# Nanobody changes at the surface of Mucin-1

The nanobody covers a surface built from several strands, neighbouring loops and the N-terminus of its target, an Actinomycetes protein annotated as Mucin-1. Exposed hydrophobic side chains lie there among charged ones. All structures and outcomes here are computed, and none is confirmed by measurement.

Target sequence: MNKIPTLFLRDPDDRKRVLPEANPVCQWVLDGEGTPTRKYDGTCVMLDEDGTWWARREVRPGRTRPPGYQPVMTDEVTGKTVGWEPIGQSSYARYHAEALAGLGEQPRSGTYELIGPKINGNPEGVPGHELVAHAEAERLEVPRDLGGLRAWLLAHPQYEGIVWHHPDGRRAKLKHRDFA

Starting nanobody: QVQLQESGGGLVAAGGSLRLSCAASGNIDNIYAMGWYRQAPGKERELVASIIFPILKHYADSVKGRFTISRDNAKNTVYLAMASLKPEDTAVYYCAAAKATADFEFYGLYPGYDYWGQGTQVTVSS

Here is the predicted structure of the unmutated complex.
């Protein structure tokens, strides 16, 4: 499973919620390891080492792949493919260009969250389009127990959630909506 | 279901060069990232270099400018070219690969590596 694991186990009777039990694969977070950062709610774009920007693109079965498409995975049940397309042909191209123009520094290669007024209904509530490097996401000072994390997220309703980054590459997440 | 075979390790004098290879075999569909880690005796395993499709490369600060990761898609092989080697580069080097699954999520520089090689020793003499 390649999805970032949720810090606490899911409630089998209500998949929107978490139980007060740690997900075993995320115990390292509760042990004080890893760096917590803000999880942004936007769309993923990527800057490669050659200076090319890519946007996430899904392709349904039976549809023609866009030019320059780089497939990552095809779901064997649904036939849907997810992958990368060059940014210039993406529906996000204009908003990416606006965000890029606002950067104060030359961007480093990596993955970014594109956020703003035209991105998924602007859940981040920002007035303009922005690029946030995942490697430079806002670092947080948060508790490391369920009760503390719940209280923290409820007190910060503008935050989608938290992502912990371990130096060895492990990740964990917890979202505001996990406490519905 | 994915087997990773490292090669190219060995003993080299400081300032020298080596090229590590990692060949992927088995069910290699949906591999979206491969990388190199290293572990010196008594130390934690650390990322050295990674490549996320299509060609997003990332390097540890300690090796930037000296090491280059590359991929040969036709051979399902990832390489680590190591130049200007230092004694502190001495370690066992491990190849790793990550597969995409349903609900695949692009986030950060840290893919969840699912498959690991057995490692190859690199020793840099002073």

Numbering runs sequentially along each chain, with no antibody scheme. Every change is made in the binder, on the running best.

## Trial 1: F106D and L109H

The model estimates that F106D with L109H greatly diminishes binding. In CDR3, F106 lies against target C44, R56, V72, V82 and W84, while L109 only grazes the target. The variant has no reliable pose. Putting a charge into that largely hydrophobic patch is a plausible cause, though L109H may contribute.

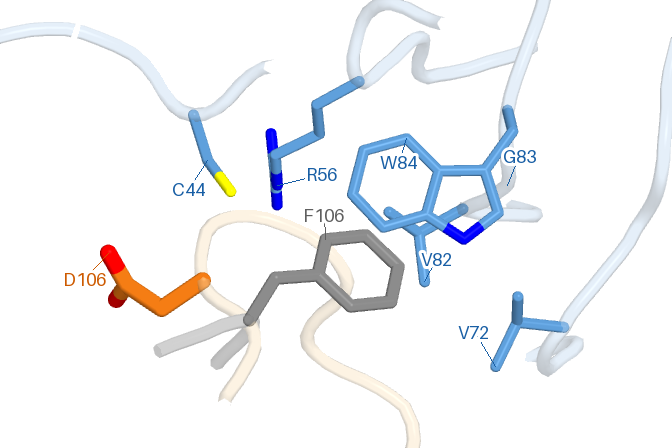
F106D laid onto the earlier pose near target R56, V72 and W84, with the old side chain gray, the new one orange and target residues blue. Only one of the repeated predictions is pictured each time, with dashes for its possible hydrogen bonds; the text counts only contacts that most of the models share.

## Trial 2: K99Q

K99Q makes for an essentially unchanged binder in the prediction. Either residue at this CDR3 position hydrogen-bonds to target N2 through its backbone, which may be why the lysine's charge is dispensable here. The starting design remains the running best.

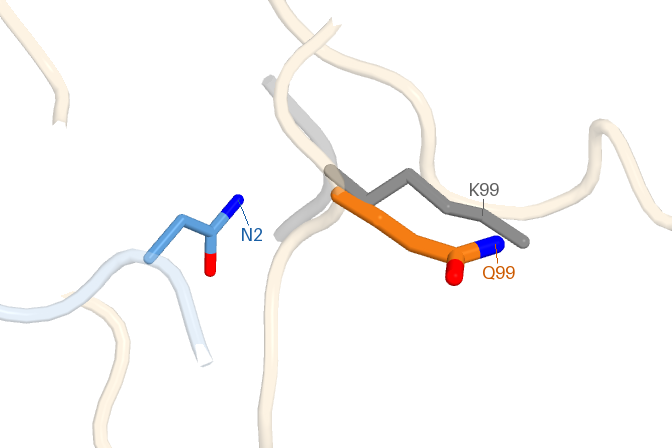
K99Q beside target N2.

## Trial 3: T101S and L109I

T101S with L109I leaves the binder about as sticky in the model. T101 hydrogen-bonds to the backbone of target N2, whereas the smaller serine rests against target M1. Position 109 goes from marginal contact to nothing consistent. Both conservative changes appear tolerated, but neither is kept.

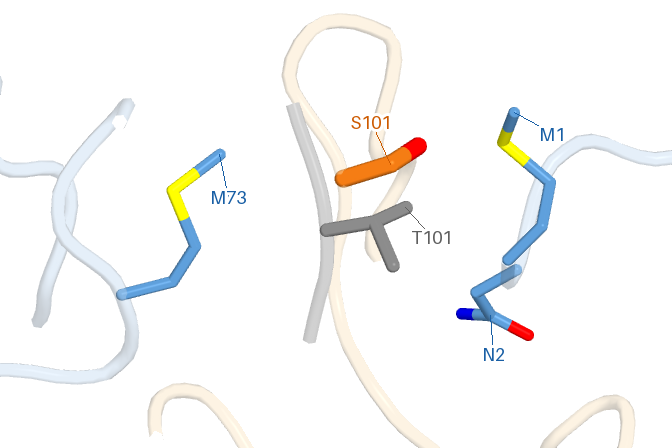
T101S near target M1, N2 and M73.

## Trial 4: F104L

The model estimates that F104L boosts binding. This CDR3 phenylalanine touches target N2 and V72, and leucine keeps only N2. Elsewhere, binder K57 gains a salt bridge to target E49, and binder E105 a hydrogen bond to the backbone of target I4. The smaller side chain may let the loops settle better. F104L enters the running best.

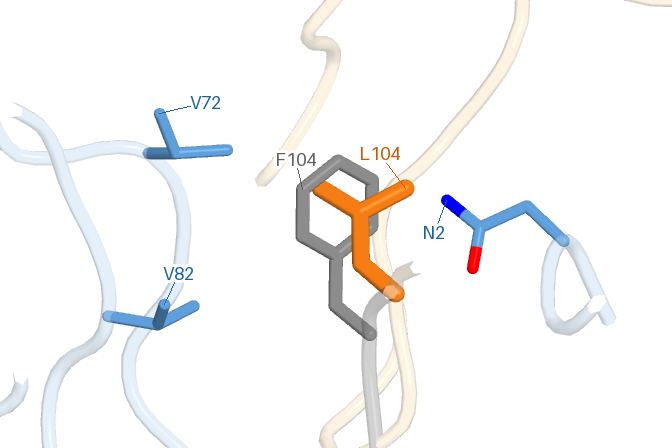
F104L with target N2, V72 and V82.

## Trial 5: N30H and L109I

N30H with L109I makes for a worse predicted binder. In CDR1, histidine preserves the asparagine's contact with target M73 and its hydrogen bond to the T74 backbone, and also reaches E76. However, position 109 loses target A135, and binder I55 loses target D50. These losses may outweigh the gain, and the pair is dropped.

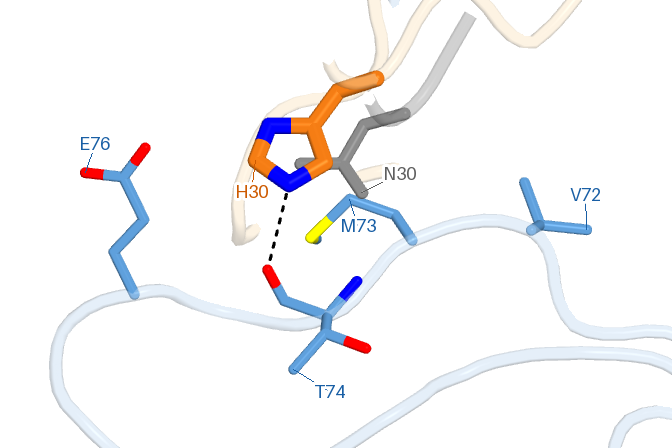
N30H near target M73, T74 and E76.

## Trial 6: P54I and Y110R

P54I with Y110R renders the binder stickier in the model. In CDR2, position 54 moves from target W54 to V72, while binder F53 gains target V72 and W84, including a backbone hydrogen bond to W84. In CDR3, arginine hydrogen-bonds to the backbone of target D168, where tyrosine used that of P167.

Replacing proline may free CDR2 to fit the hydrophobic strands, and arginine suits an acidic neighbour. Their contributions cannot be separated, and both are carried forward.

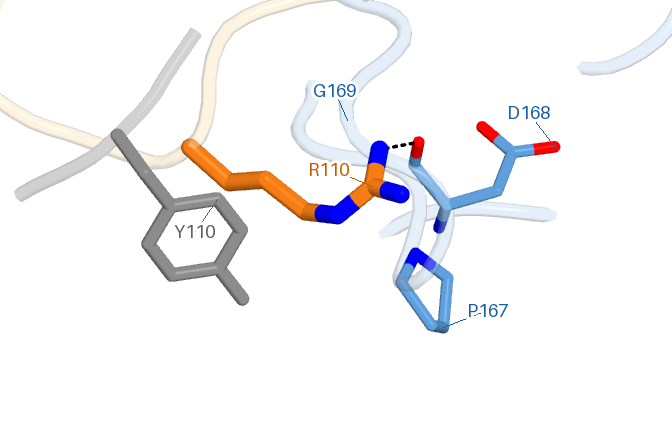
Y110R beside target P167, D168 and G169.

## Trial 7: D103W

The model estimates that D103W diminishes binding. This CDR3 aspartate forms a salt bridge with target K3. Tryptophan instead lies against target E58, D75, K80, T81 and V82, and binder R110 loses its backbone hydrogen bond to target R171. A broad but largely polar patch seems poor compensation for the charge pair, so D103 stays.

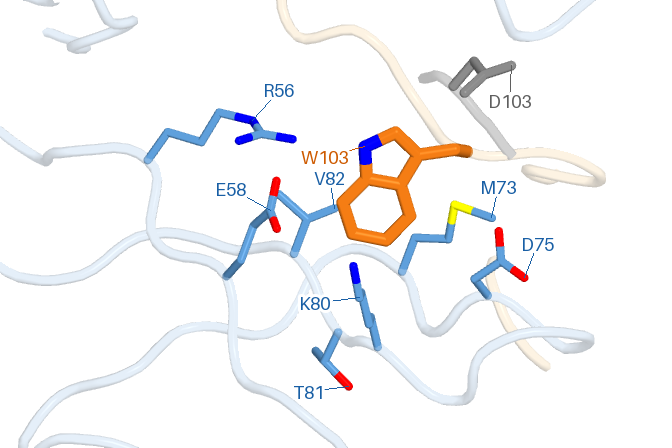
D103W near target E58, D75, K80 and V82.

## Trial 8: A100T and G112P

A100T with G112P makes for a better predicted binder. Position 100 shifts from target M73 to N2, and proline settles against target G169, which glycine only brushed. Along CDR3, T101 gains target M73, A102 gains target K3 and L104 gains target R56, although binder Y32 loses target N2. Proline may stiffen the loop in a useful shape, but threonine could matter too. Both join the running best.

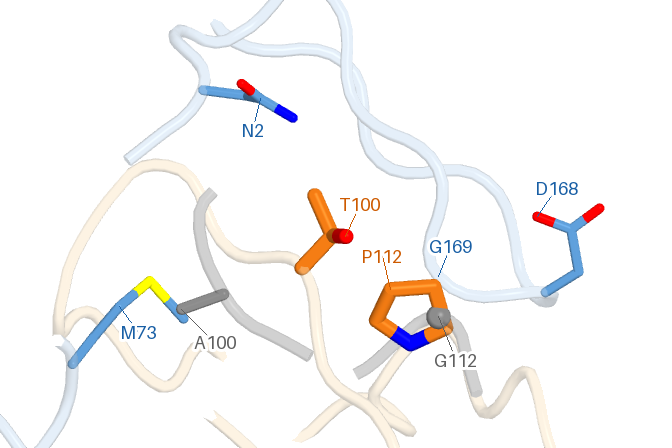
G112P and A100T with target N2, M73, D168 and G169.

## Trial 9: L56I and A102W

L56I with A102W renders the binder far less sticky in the model. Isoleucine keeps target M46 but loses the leucine's contacts with S109 and G110. Tryptophan retains the backbone hydrogen bond to target N2, yet leaves the alanine's partners, K3 and I4, for a patch including E58, D75 and K80. Binder T100 and T101 also switch partners, suggesting that the bulk displaces CDR3. Neither change is kept.

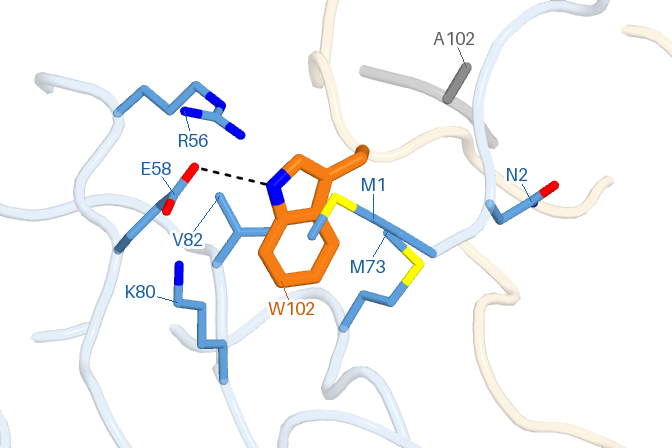
A102W with target N2, R56, E58 and K80.

## Trial 10: K99E and T101V

The model estimates that K99E with T101V sharply diminishes binding. Position 99 makes little contact before or after. Valine only skims target M73, which threonine rested against, and binder N30 loses target M73 and T74. The charge reversal or the missing hydroxyl could unsettle the loops, but the contacts do not say which. The running best stands.

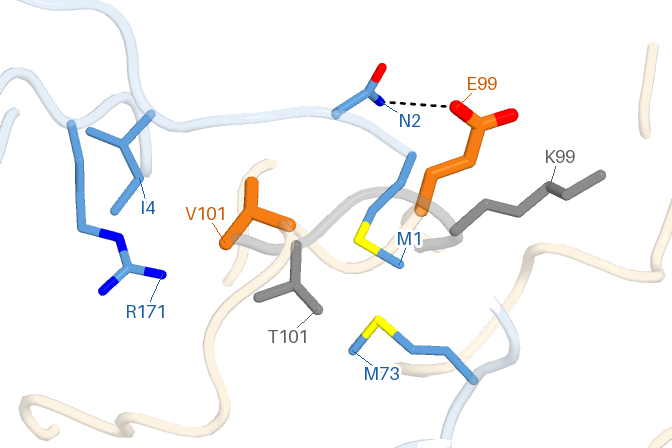
T101V and K99E near target N2, M73 and R171.

## Trial 11: I55L and P112G

I55L with P112G makes for a much worse predicted binder. Leucine keeps the isoleucine's partners, target M46, W54 and W84, and adds Q70. Glycine loosens the contact with target G169, and binder T100, T101 and A102 lose the contacts they gained in trial 8. This fits a shaping role for proline, although I55L is not cleared. Both changes are dropped.

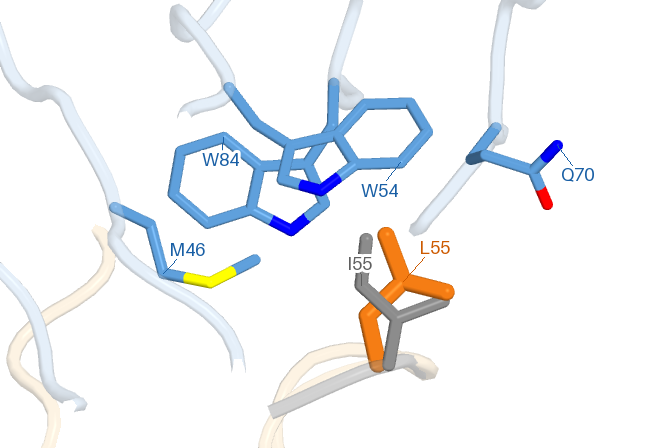
I55L among target M46, W54, Q70 and W84.

## Trial 12: F53L and I55E

F53L with I55E renders the binder much less sticky in the model. F53 covers target V72, W84 and T111, and I55 meets target M46, W54 and W84. No dependable pose emerges for the variant. Removing an aromatic ring while adding a charge probably spoils this hydrophobic cluster, so the running best keeps both residues.

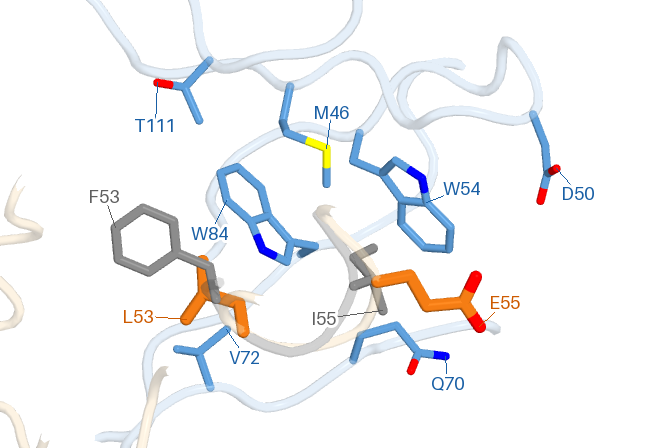
F53L and I55E laid onto the earlier pose near target M46, W54, V72 and W84.

## Trial 13: L104W and L109I

The model estimates that L104W with L109I diminishes binding. L104 now nestles among target R56, V72, V82, G83 and W84. Tryptophan keeps V82 and makes a backbone hydrogen bond to R56, but swings toward M1, K3, M73 and D75. Position 109 loosens its contact with target H165. The large ring may not fit the leucine's site, consistent with trial 4, though it is not tested alone. Neither change is kept.

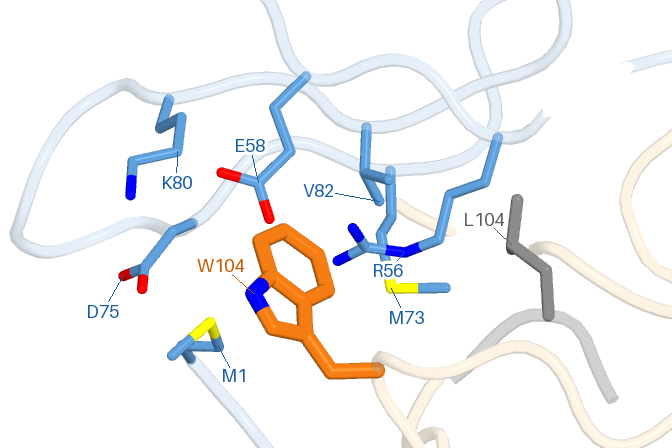
L104W near target M1, R56, M73 and V82, with the old binder laid onto the new pose.

## Trial 14: Y32V and I54L

Y32V with I54L makes for a far worse predicted binder. CDR1 position 32 moves from target M73 to V72, while position 54 leaves V72 and merely brushes P71. Binder F53 also loses its hydrogen bond to target W84. Shape appears to matter here as well as hydrophobicity, though either change could be responsible. Both are discarded.

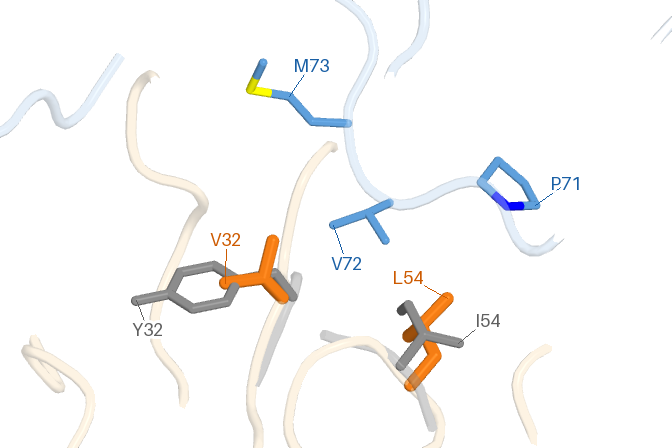
Y32V and I54L beside target P71, V72 and M73.

## Trial 15: T101D

T101D renders the binder far less sticky in the model. Aspartate leaves target M73 for a salt bridge with R171, and binder T100 loses target N2. Binder D103 already pairs with target R171 in the running best, so a second acid may pull the loop out of place for little return. T101 stays.

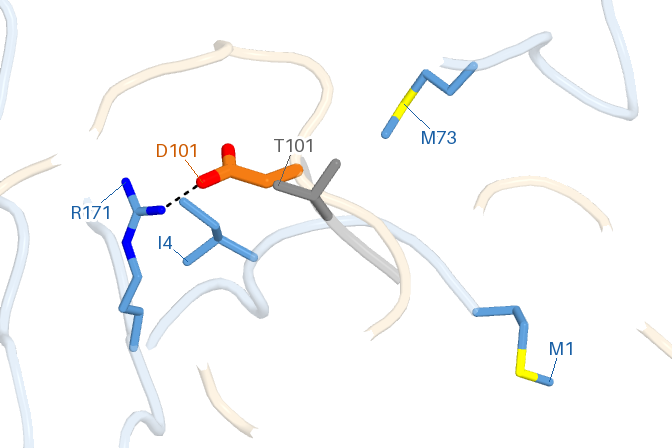
T101D with target M1, I4, M73 and R171.

## Trial 16: F106L and R110I

The model estimates that F106L with R110I diminishes binding. Leucine preserves the backbone hydrogen bond to target T111 and adds contact there. Isoleucine loses the arginine's hold on target D168, and binder K57 loses its salt bridge to target E49. The missing arginine is the likelier cause, but it is not isolated. The pair is rejected.

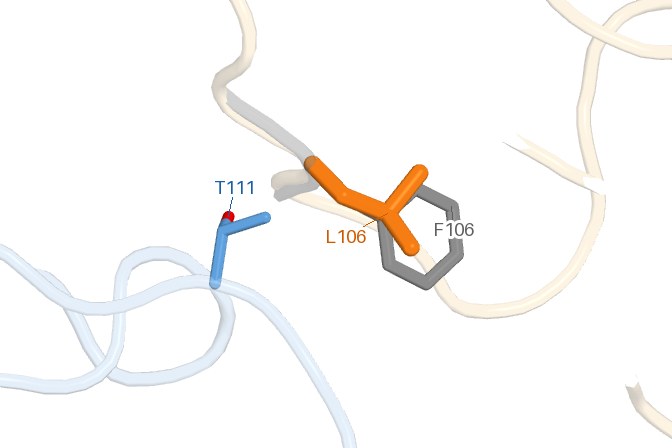
F106L beside target T111.

## The resulting design

The best design overall comes from trial 8 and carries P54I, A100T, F104L, Y110R and G112P. Its modelled interface is confident, and it is predicted to bind far better than the start.

Final sequence: QVQLQESGGGLVAAGGSLRLSCAASGNIDNIYAMGWYRQAPGKERELVASIIFIILKHYADSVKGRFTISRDNAKNTVYLAMASLKPEDTAVYYCAAAKTTADLEFYGLRPPYDYWGQGTQVTVSS

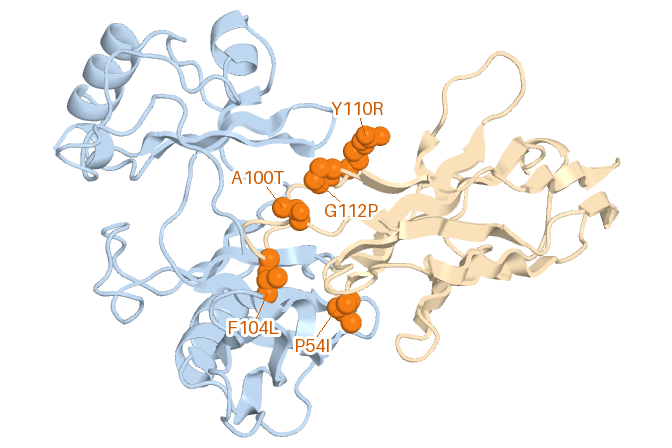
The final complex, with the target pale blue, the binder pale orange and side chains that differ from the start as orange spheres.

## What this target wants

The predictions favor hydrophobic side chains over target M46, W54, V72 and W84, supplied by binder F53, I54, I55 and L56, with L104 joining from CDR3. Binder N30, Y32 and T101 cover target M73, while the compact T100 and A102 follow the target's N-terminus.

Around this core, they favor binder K57 opposite target E49, an acid at 103 near target K3 or R171, and arginine at 110 by target D168. Binder Y107 lies against target H134 and H165, and proline at 112 may brace CDR3. Most of these preferences come from paired changes or contacts alone, while L104 and D103 have single-change support.

The predictions argue against tryptophan at binder positions 102 to 104, an acid at 101, and charges facing the hydrophobic strands. Even conservative swaps in CDR2 deserve caution, and a new contact or salt bridge can accompany weaker predicted binding when established contacts are lost.